A tryptophan near the N terminus marked the binding site on the target, a gamma-butyrobetaine hydroxylase-like N-terminal domain-containing protein. It sat in a loop beside two strand segments, facing an antibody Fv. Every structure and binding effect described here was computed rather than measured.

Target sequence: MGDVWPTELRVSKDRHHLVVSFNDGASFDLSAEMLRVLSPSAEVQGHGPGQKITVPGKRNVGIMSMTPTGNYAVRIGFDDMHDTGIFTWTYLRELGEKGPELFAAYEAELKEKGLSRDVAGKPR

Starting antibody: VH: QVQLQESGPGLVKPSQTLSLTCSFSGFSLDNVLVAVGWIRQPSGKGLEWLAHIAGFDWKKYNPSLKSRLTISKDTSKNQVSLKITSVTAADTAVYFCAHVRLLMMAFDYWGQGTLVTVSS VL: DIQMTQSTSSLSASVGDRVTITCRASQSNKFSFNWYQQKPGKAVKLLIYYASSLQSGVPSRFSGSGSGTDYTLTISSLQQEDFATYFCQQGNNFPTTFGQGTKLEIK

A model of the two together, with the target as the first chain:
């Protein structure tokens, strides 16, 4: 990321939101669910085009950890034990700018595959 | 406006524990990219980073002093504390706390400093 | 630990002079290479971050340059209030370290 970098990374008290603010004044509220299901991890994205996995059941996922990685990214850990996603500043910005479209596409894909944002078979 | 203020004991006897408090305003420690750090300066000498603490209770210590240092925060009071155990005359210095922008490790706002003298 | 060497510990100059202070790091890069000013009785002040970016509120007569291991702070026309001690600092390699300082004095 050339001359644009984040100045704030704040996790909400309920751990369901990440606020990312940049030095050019842009600011985005990213849901933990969106971050989880659009994680850049190979576990989610695969190793090439068309290998992406539609991850269900993440409506209530929370952010558990945030570990800066060098000066270009942050590793985000979730309370479902997914912690392999390294989110670059560029990718966080893309999620901020295109998040509504990307999440709508994800919801449509869940419906097409008969999947849900909700956890199946949860304990009573 | 970011402001920081150190408070400390002034005089500490050798072998005792030095306790310092940084009170701050104009920001909060809920930002993963912002920390409060401690830096010291012995008289006529250079600056030595000691420790910093950031959001999600992320802590780092200078390895040369790590066994003697404890940093903590009280977010309800906007305070950060540093303890240094087993002090000697070599710990005599002006102690500063500072706001830290972690991506560049830039100490962009400093307190005025507090002198701590270790003497019998 | 990364050793930061400011080859000159004291430098004499007159008001109006162009002053250059140098710093060598055994390893670093410009992303986390910063310059500070310290005056007696005052808080330490960040002048330059990212090797060449001017901190808000710092006069434009201050500039920074360099990359790799060699960095320079320049004051283009020295003012009375610029007599102080100047420190370089790196944060690319843990732990962050400071140079020993260069005291700028009235000639």
């Amino acid at each position: 990321m050339g001359d644009v970098w984040p100045t704030e990374l704040r996790v909400s008290k309920d751990r369901h939101h990440l606020v990312v603010s940049f030095n050019d004044g842009a600011s985005f509220d990213l849901s933990a669910e969106m971050l989880r299901v659009l994680s850049p991890s190979a576990e989610v994205q695969g190793h090439g085009p068309g290998q992406k996995i539609t991850v269900p059941g993440k409506r209530n996922v929370g952010i558990m950890s945030m570990t800066p990685t060098g000066n270009y990214a942050v590793r985000i850990g979730f309370d479902d034990m997914h912690d392999t996603g390294i989110f670059t500043w560029t990718y966080l910005r893309e999620l901020g700018e295109k998040g509504p479209e990307l999440f709508a596409a994800y919801e449509a894909e869940l419906k097409e595959k008969g999947l849900s944002r909700d956890v199946a078979g949860k304990p009573r | 406006q970011v402001q920081l203020q150190e408070s400390g004991p002034g005089l500490v006897k050798p072998s005792q524990t030095l306790s310092l408090t940084c009170s701050f305003s104009g920001f909060s420690l809920d930002n993963v990219l912002v920390a409060v750090g401690w830096i010291r300066q012995p008289s006529g000498k250079g600056l030595e980073w000691l420790a910093h603490i950031a959001g999600f209770d992320w802590k780092k210590y200078n390895p040369s002093l790590k066994s003697r240092l404890t940093i903590s925060k009280d977010t309800s009071k906007n305070q950060v504390s540093l303890k240094i155990t087993s002090v000697t005359a070599a710990d005599t210095a002006v102690y500063f706390c500072a706001h830290v922008r972690l991506l560049m490790m830039a100490f962009d706002y400093w307190g005025q400093g507090t002198l701590v003298t270790v003497s019998s | 630990d990364i050793q930061m060497t400011q080859s000159t510990s004291s430098l004499s100059a007159s008001v109006g002079d162009r002053v250059t202070i140098t710093c060598r790091a055994s390893q670093s890069n410009k992303f986390s290479f910063n310059w500070y000013q310290q005056k007696p009785g005052k808080a330490v002040k960040l002048l330059i971050y990212y090797a060449s970016s001017l901190q808000s509120g710092v006069p434009s007569r201050f500039s920074g340059s360099g990359s790799g291991t060699d960095y320079t702070l320049t004051i283009s026309s020295l003012q009375q209030e610029d007599f102080a001690t100047y420190f370089c600092q790196q944060g690319n390699n843990f732990p962050t370290t400071f140079g020993q300082g260069t005291k700028l004095e009235i000639k």

Antibody residues carry the prefix H: (heavy) or L: (light), and target residues have none. Numbering runs sequentially along each chain. Each step mutated the parent, meaning the best design so far.

At the start, CDR-H1 lay along target residues P6 to R10, and CDR-H2 covered V11 and M64 to P68. CDR-H3 and the light chain gathered around the tryptophan, W5.

## Step 1: L:F31R

Predicted engagement of the target by the L:F31R variant persisted about unchanged. The phenylalanine had rested against N71, and arginine kept that contact while adding a hydrogen bond. Such a bond may gain little if it merely replaces bonds to water. The parent was retained.

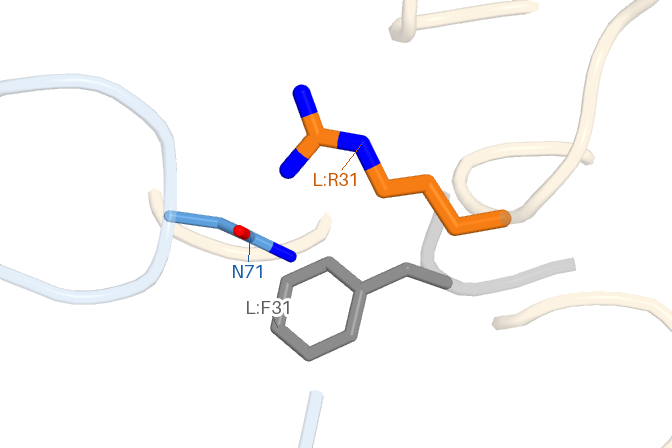
L:F31R beside N71, with the old side chain gray, the new one orange and the target blue. Dashes in these pictures mark polar contacts in a single prediction; the discussion ignores those that don't recur across predictions.

## Step 2: H:D30T

The expected effect of H:D30T was weaker binding. In CDR-H1, aspartate had formed a salt bridge with R10, whereas neutral threonine offered only a hydrogen bond. H:M104 also lost contact with W5. The negative charge probably mattered opposite the arginine, and the aspartate stayed.

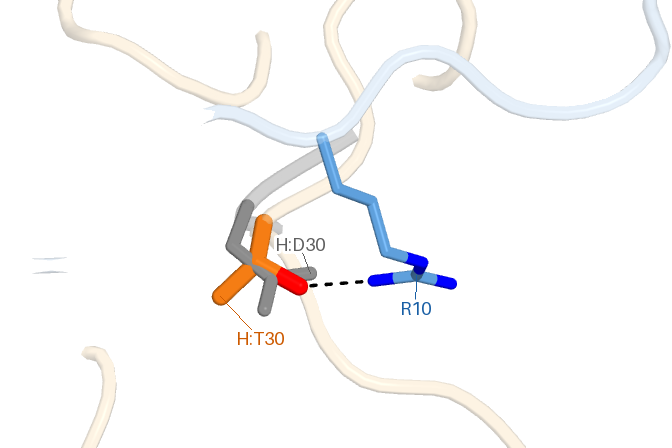
H:D30T beside target R10.

## Step 3: H:S28P and H:W58F

With H:S28P and H:W58F, the antibody's modelled hold on the target tightened. Proline gave up the serine's hydrogen bond to R10 and only grazed that residue. In CDR-H2, phenylalanine lay against T67 and P68 as tryptophan had. Proline may have stiffened CDR-H1, or the smaller ring may have fitted better, but neither mutation was tested alone. Both were carried forward.

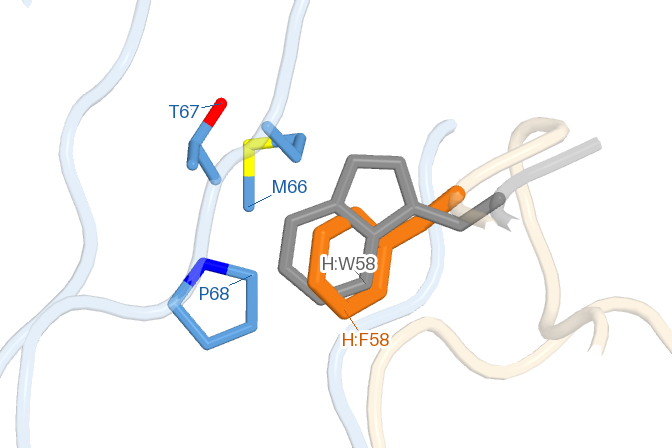
H:W58F with target M66, T67 and P68.

## Step 4: H:M104L

Following H:M104L, the target was predicted to be bound about as well as by the parent. Leucine took over this CDR-H3 methionine's contact with W5, which L:F31 now touched too. Either hydrophobic side chain seemed to suit the indole ring, and methionine was kept.

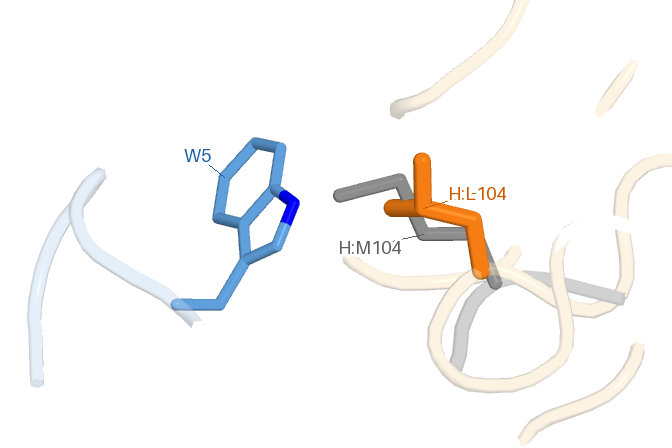
H:M104L beside target W5.

## Step 5: H:N31D and H:F56G

Computed engagement by the variant carrying H:N31D and H:F56G waned sharply, and no reliable bound arrangement emerged. In the parent, H:N31 had hydrogen-bonded to the backbone of T7 and L9, while H:F56 lay against V11, R15 and I63 to M66. Aspartate lacks the amide's hydrogen-bond donor, and glycine removes the whole ring. Either loss could have been responsible, and both mutations were dropped.

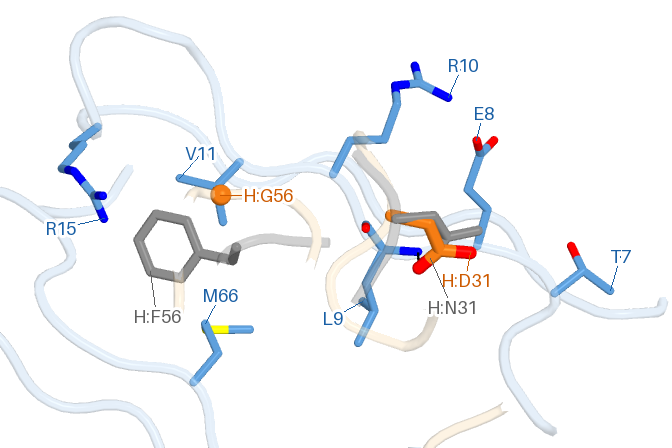
H:F56G and H:N31D with target T7 to V11, R15 and M66.

## Step 6: H:G55S

The predicted effect of H:G55S was stronger binding. Neither residue at this CDR-H2 position touched the target consistently. Elsewhere, H:L33 reached W89, while H:F56 lost R15 and I63. These contacts did not clearly explain the gain, though replacing a flexible glycine may have steadied the loop. The variant became the parent.

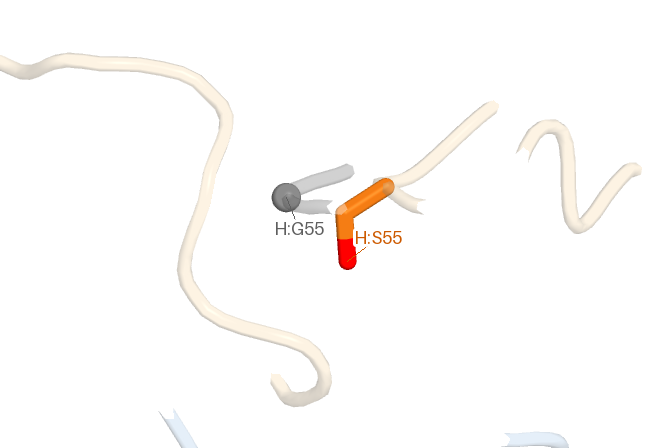
H:G55S, with no target residue near enough to be drawn.

## Step 7: H:V32L and H:L103I

With H:V32L and H:L103I, the modelled hold was essentially unchanged. H:L32 preserved the valine's backbone hydrogen bond to L9 and its packing against L9, M66 and P68. H:I103 kept W5, P6 and W89 but lost N71. L:F31 also left N71, and H:F58 left T67. The main hydrophobic contacts survived, which may explain the tolerance. Neither mutation was adopted.

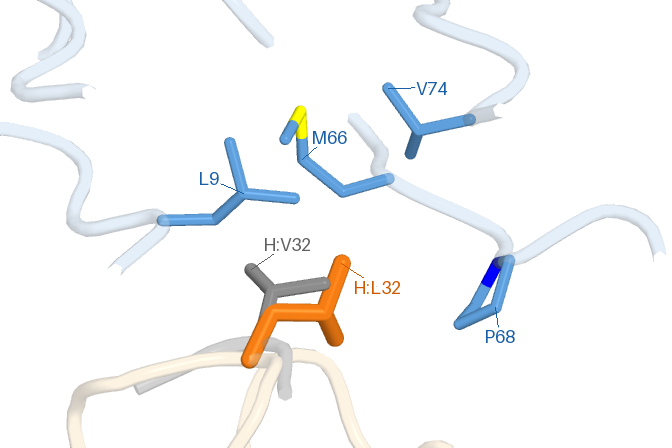
H:V32L among target L9, M66, P68 and V74.

## Step 8: H:N31T and L:Y50W

Following H:N31T and L:Y50W, the target was expected to be bound far worse than by the parent. The antibody shifted: the backbone of H:T31 paired with V11, H:L33 replaced H:V32 as the backbone partner of L9, and the salt bridge from H:D30 to R10 broke. In CDR-L2, tryptophan still touched W5 but lacked the tyrosine's hydrogen bond to D3. Losing the asparagine plausibly let CDR-H1 slip along the strand, although the light-chain mutation may have contributed. Both were discarded.

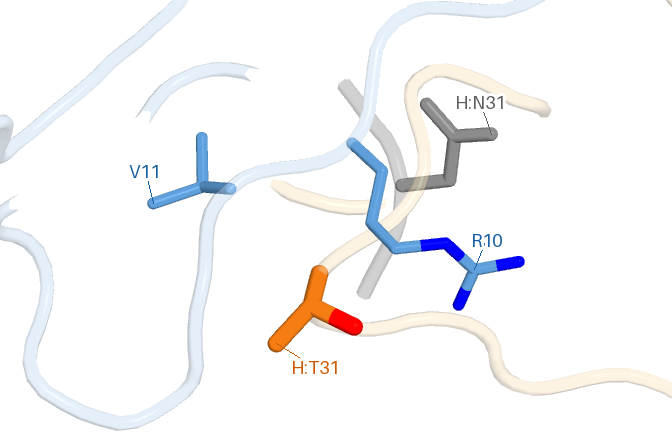
H:N31T near target R10 and V11, with the old binder laid onto the new pose.

## Step 9: H:N31Q and H:L33W

Predicted engagement by the variant with H:N31Q and H:L33W fell steeply. The antibody slipped again, with H:Q31 bonding to the backbone of V11 and touching K13. H:W33 bonded to the backbones of L9 and M66 and also reached T67, P68 and V74. These new contacts apparently could not make up for losing the R10 salt bridge and the pairing of H:V32 with L9. The parent stood.

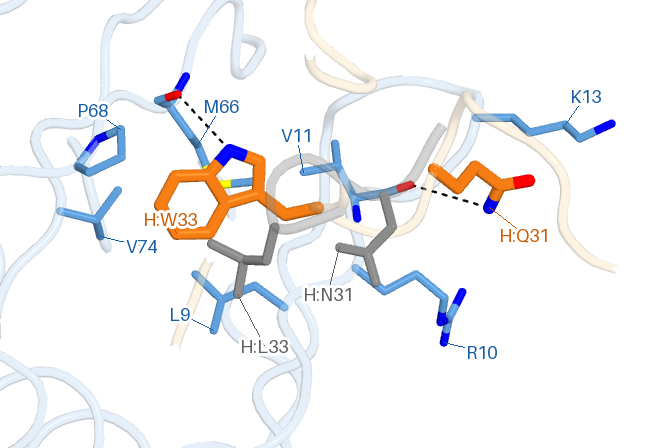
H:L33W and H:N31Q near target L9 to V11, K13, M66, P68 and V74, with the old binder laid onto the new pose.

## Step 10: H:N31K

The computed effect of H:N31K was much weaker binding. The antibody could no longer be placed on the target with confidence, and this time a single mutation was responsible. A long, charged lysine presumably could not reproduce the short, neutral amide's bonds to the T7 and L9 backbone. Asparagine was retained.

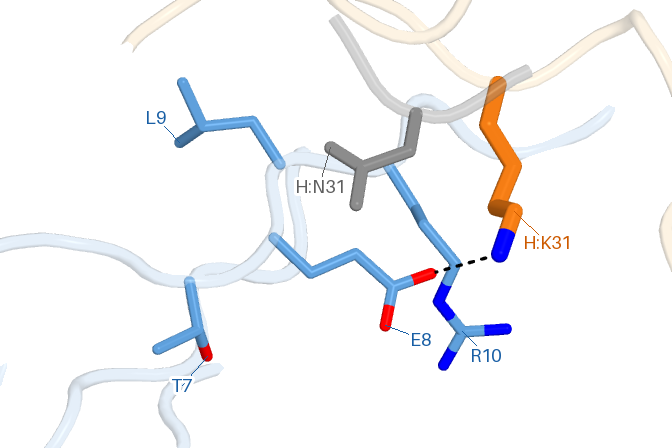
H:N31K with target T7, E8, L9 and R10.

## Step 11: H:L103N

With H:L103N, the predicted hold loosened. Leucine had nestled among W5, P6, N71 and W89, and asparagine exchanged that packing for a hydrogen bond to the P6 backbone. The two side chains are similar in size, so this ring-lined patch probably preferred the nonpolar one. Leucine stayed.

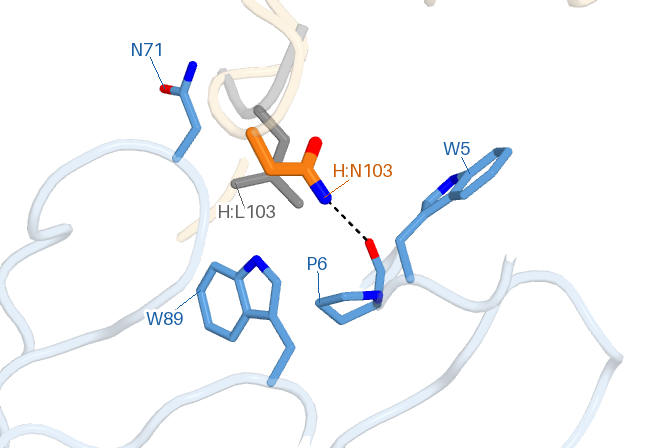
H:L103N among target W5, P6, N71 and W89.

## Step 12: L:P95R

Following L:P95R, the target was predicted to be bound better than by the parent. Neither proline nor arginine made lasting contact from this CDR-L3 position. However, neighbouring L:F94 settled against P68 and G70, and L:F31 gained W5 while H:L103 lost it. Removing proline may have freed the loop to bring L:F94 into place. The mutation was carried forward.

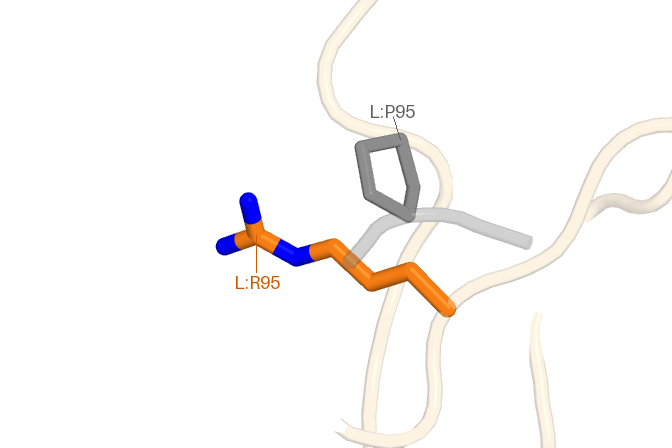
L:P95R, with no target residue close enough to show.

## Step 13: H:N31H and L:F31H

Modelled engagement by the variant bearing H:N31H and L:F31H waned. H:H31 kept the hydrogen bond to the T7 backbone but lost the one to L9. L:H31 left W5 to touch M1 and bond with N71, and packing around H:L33 and H:L103 rearranged. The missing L9 bond was a plausible cause, though the two mutations' effects could not be separated. Neither was kept.

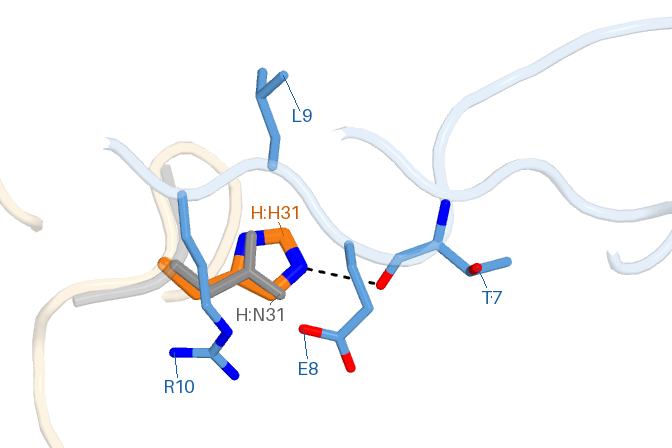
H:N31H along target T7 to R10.

## Step 14: H:L33W

The expected effect of H:L33W alone was weaker binding. Tryptophan kept the leucine's contacts with P6 and L9 and added P68 and W89, but lost T7. Its bulk may have fitted poorly beside the strand despite the wider reach. The decline was milder than in step 9, hinting that H:N31Q had contributed there. Leucine remained.

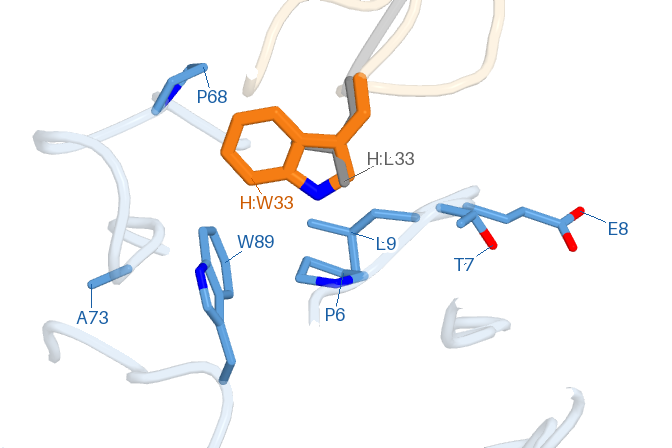
H:L33W with target P6 to L9, P68, A73 and W89.

## Step 15: H:F58M

With H:F58M, the computed hold stayed about the same. Methionine made no persistent contact where phenylalanine had covered T67 and P68, suggesting that this packing contributed little. The parent was retained.

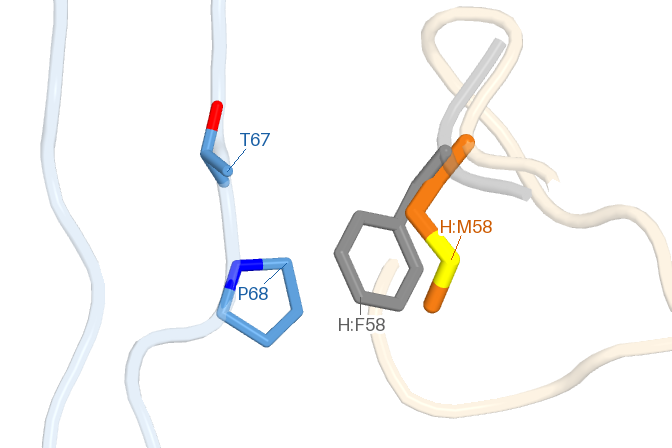
H:F58M near target T67 and P68.

## The resulting design

The best design came from step 12 and combined H:S28P, H:G55S, H:W58F and L:P95R. It was predicted to bind far better than the starting antibody, with a confidently modelled interface.

Final antibody: VH: QVQLQESGPGLVKPSQTLSLTCSFSGFPLDNVLVAVGWIRQPSGKGLEWLAHIASFDFKKYNPSLKSRLTISKDTSKNQVSLKITSVTAADTAVYFCAHVRLLMMAFDYWGQGTLVTVSS VL: DIQMTQSTSSLSASVGDRVTITCRASQSNKFSFNWYQQKPGKAVKLLIYYASSLQSGVPSRFSGSGSGTDYTLTISSLQQEDFATYFCQQGNNFRTTFGQGTKLEIK

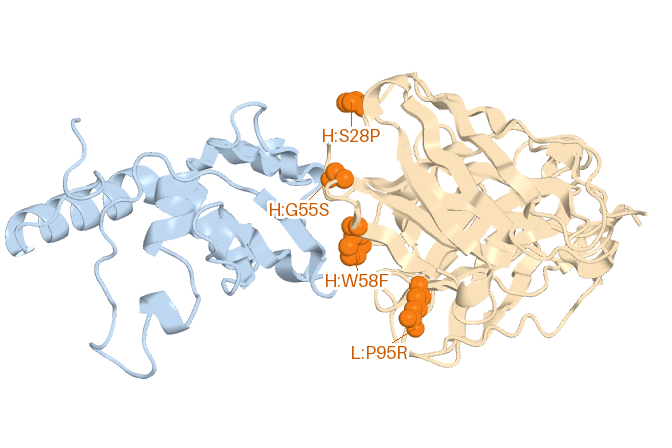
The final complex, with the target pale blue, the antibody pale orange and the side chains that differ from the start as orange spheres.

## What the target wanted

The predictions favored a CDR-H1 held in register along T7 to R10. That meant a negative charge at H:30 facing R10, asparagine at H:31 bonding to the target backbone, and moderately sized aliphatic residues at H:32 and H:33, with the H:32 backbone paired to L9.

Around this anchor they favored nonpolar packing: leucine or a similar residue at H:103 against P6 and W89, and methionine or leucine at H:104 against W5. Aromatic rings at H:56, L:50 and L:94 completed the interface, though none was mutated alone. Serine at H:55 and arginine at L:95 helped without steady target contact, while L:31 and H:58 tolerated some variety.

The changes to avoid, on these predictions, were neutralizing H:30, putting tryptophan at H:33 and making H:103 polar. Above all, every variant that replaced H:N31 was predicted to bind worse than its parent.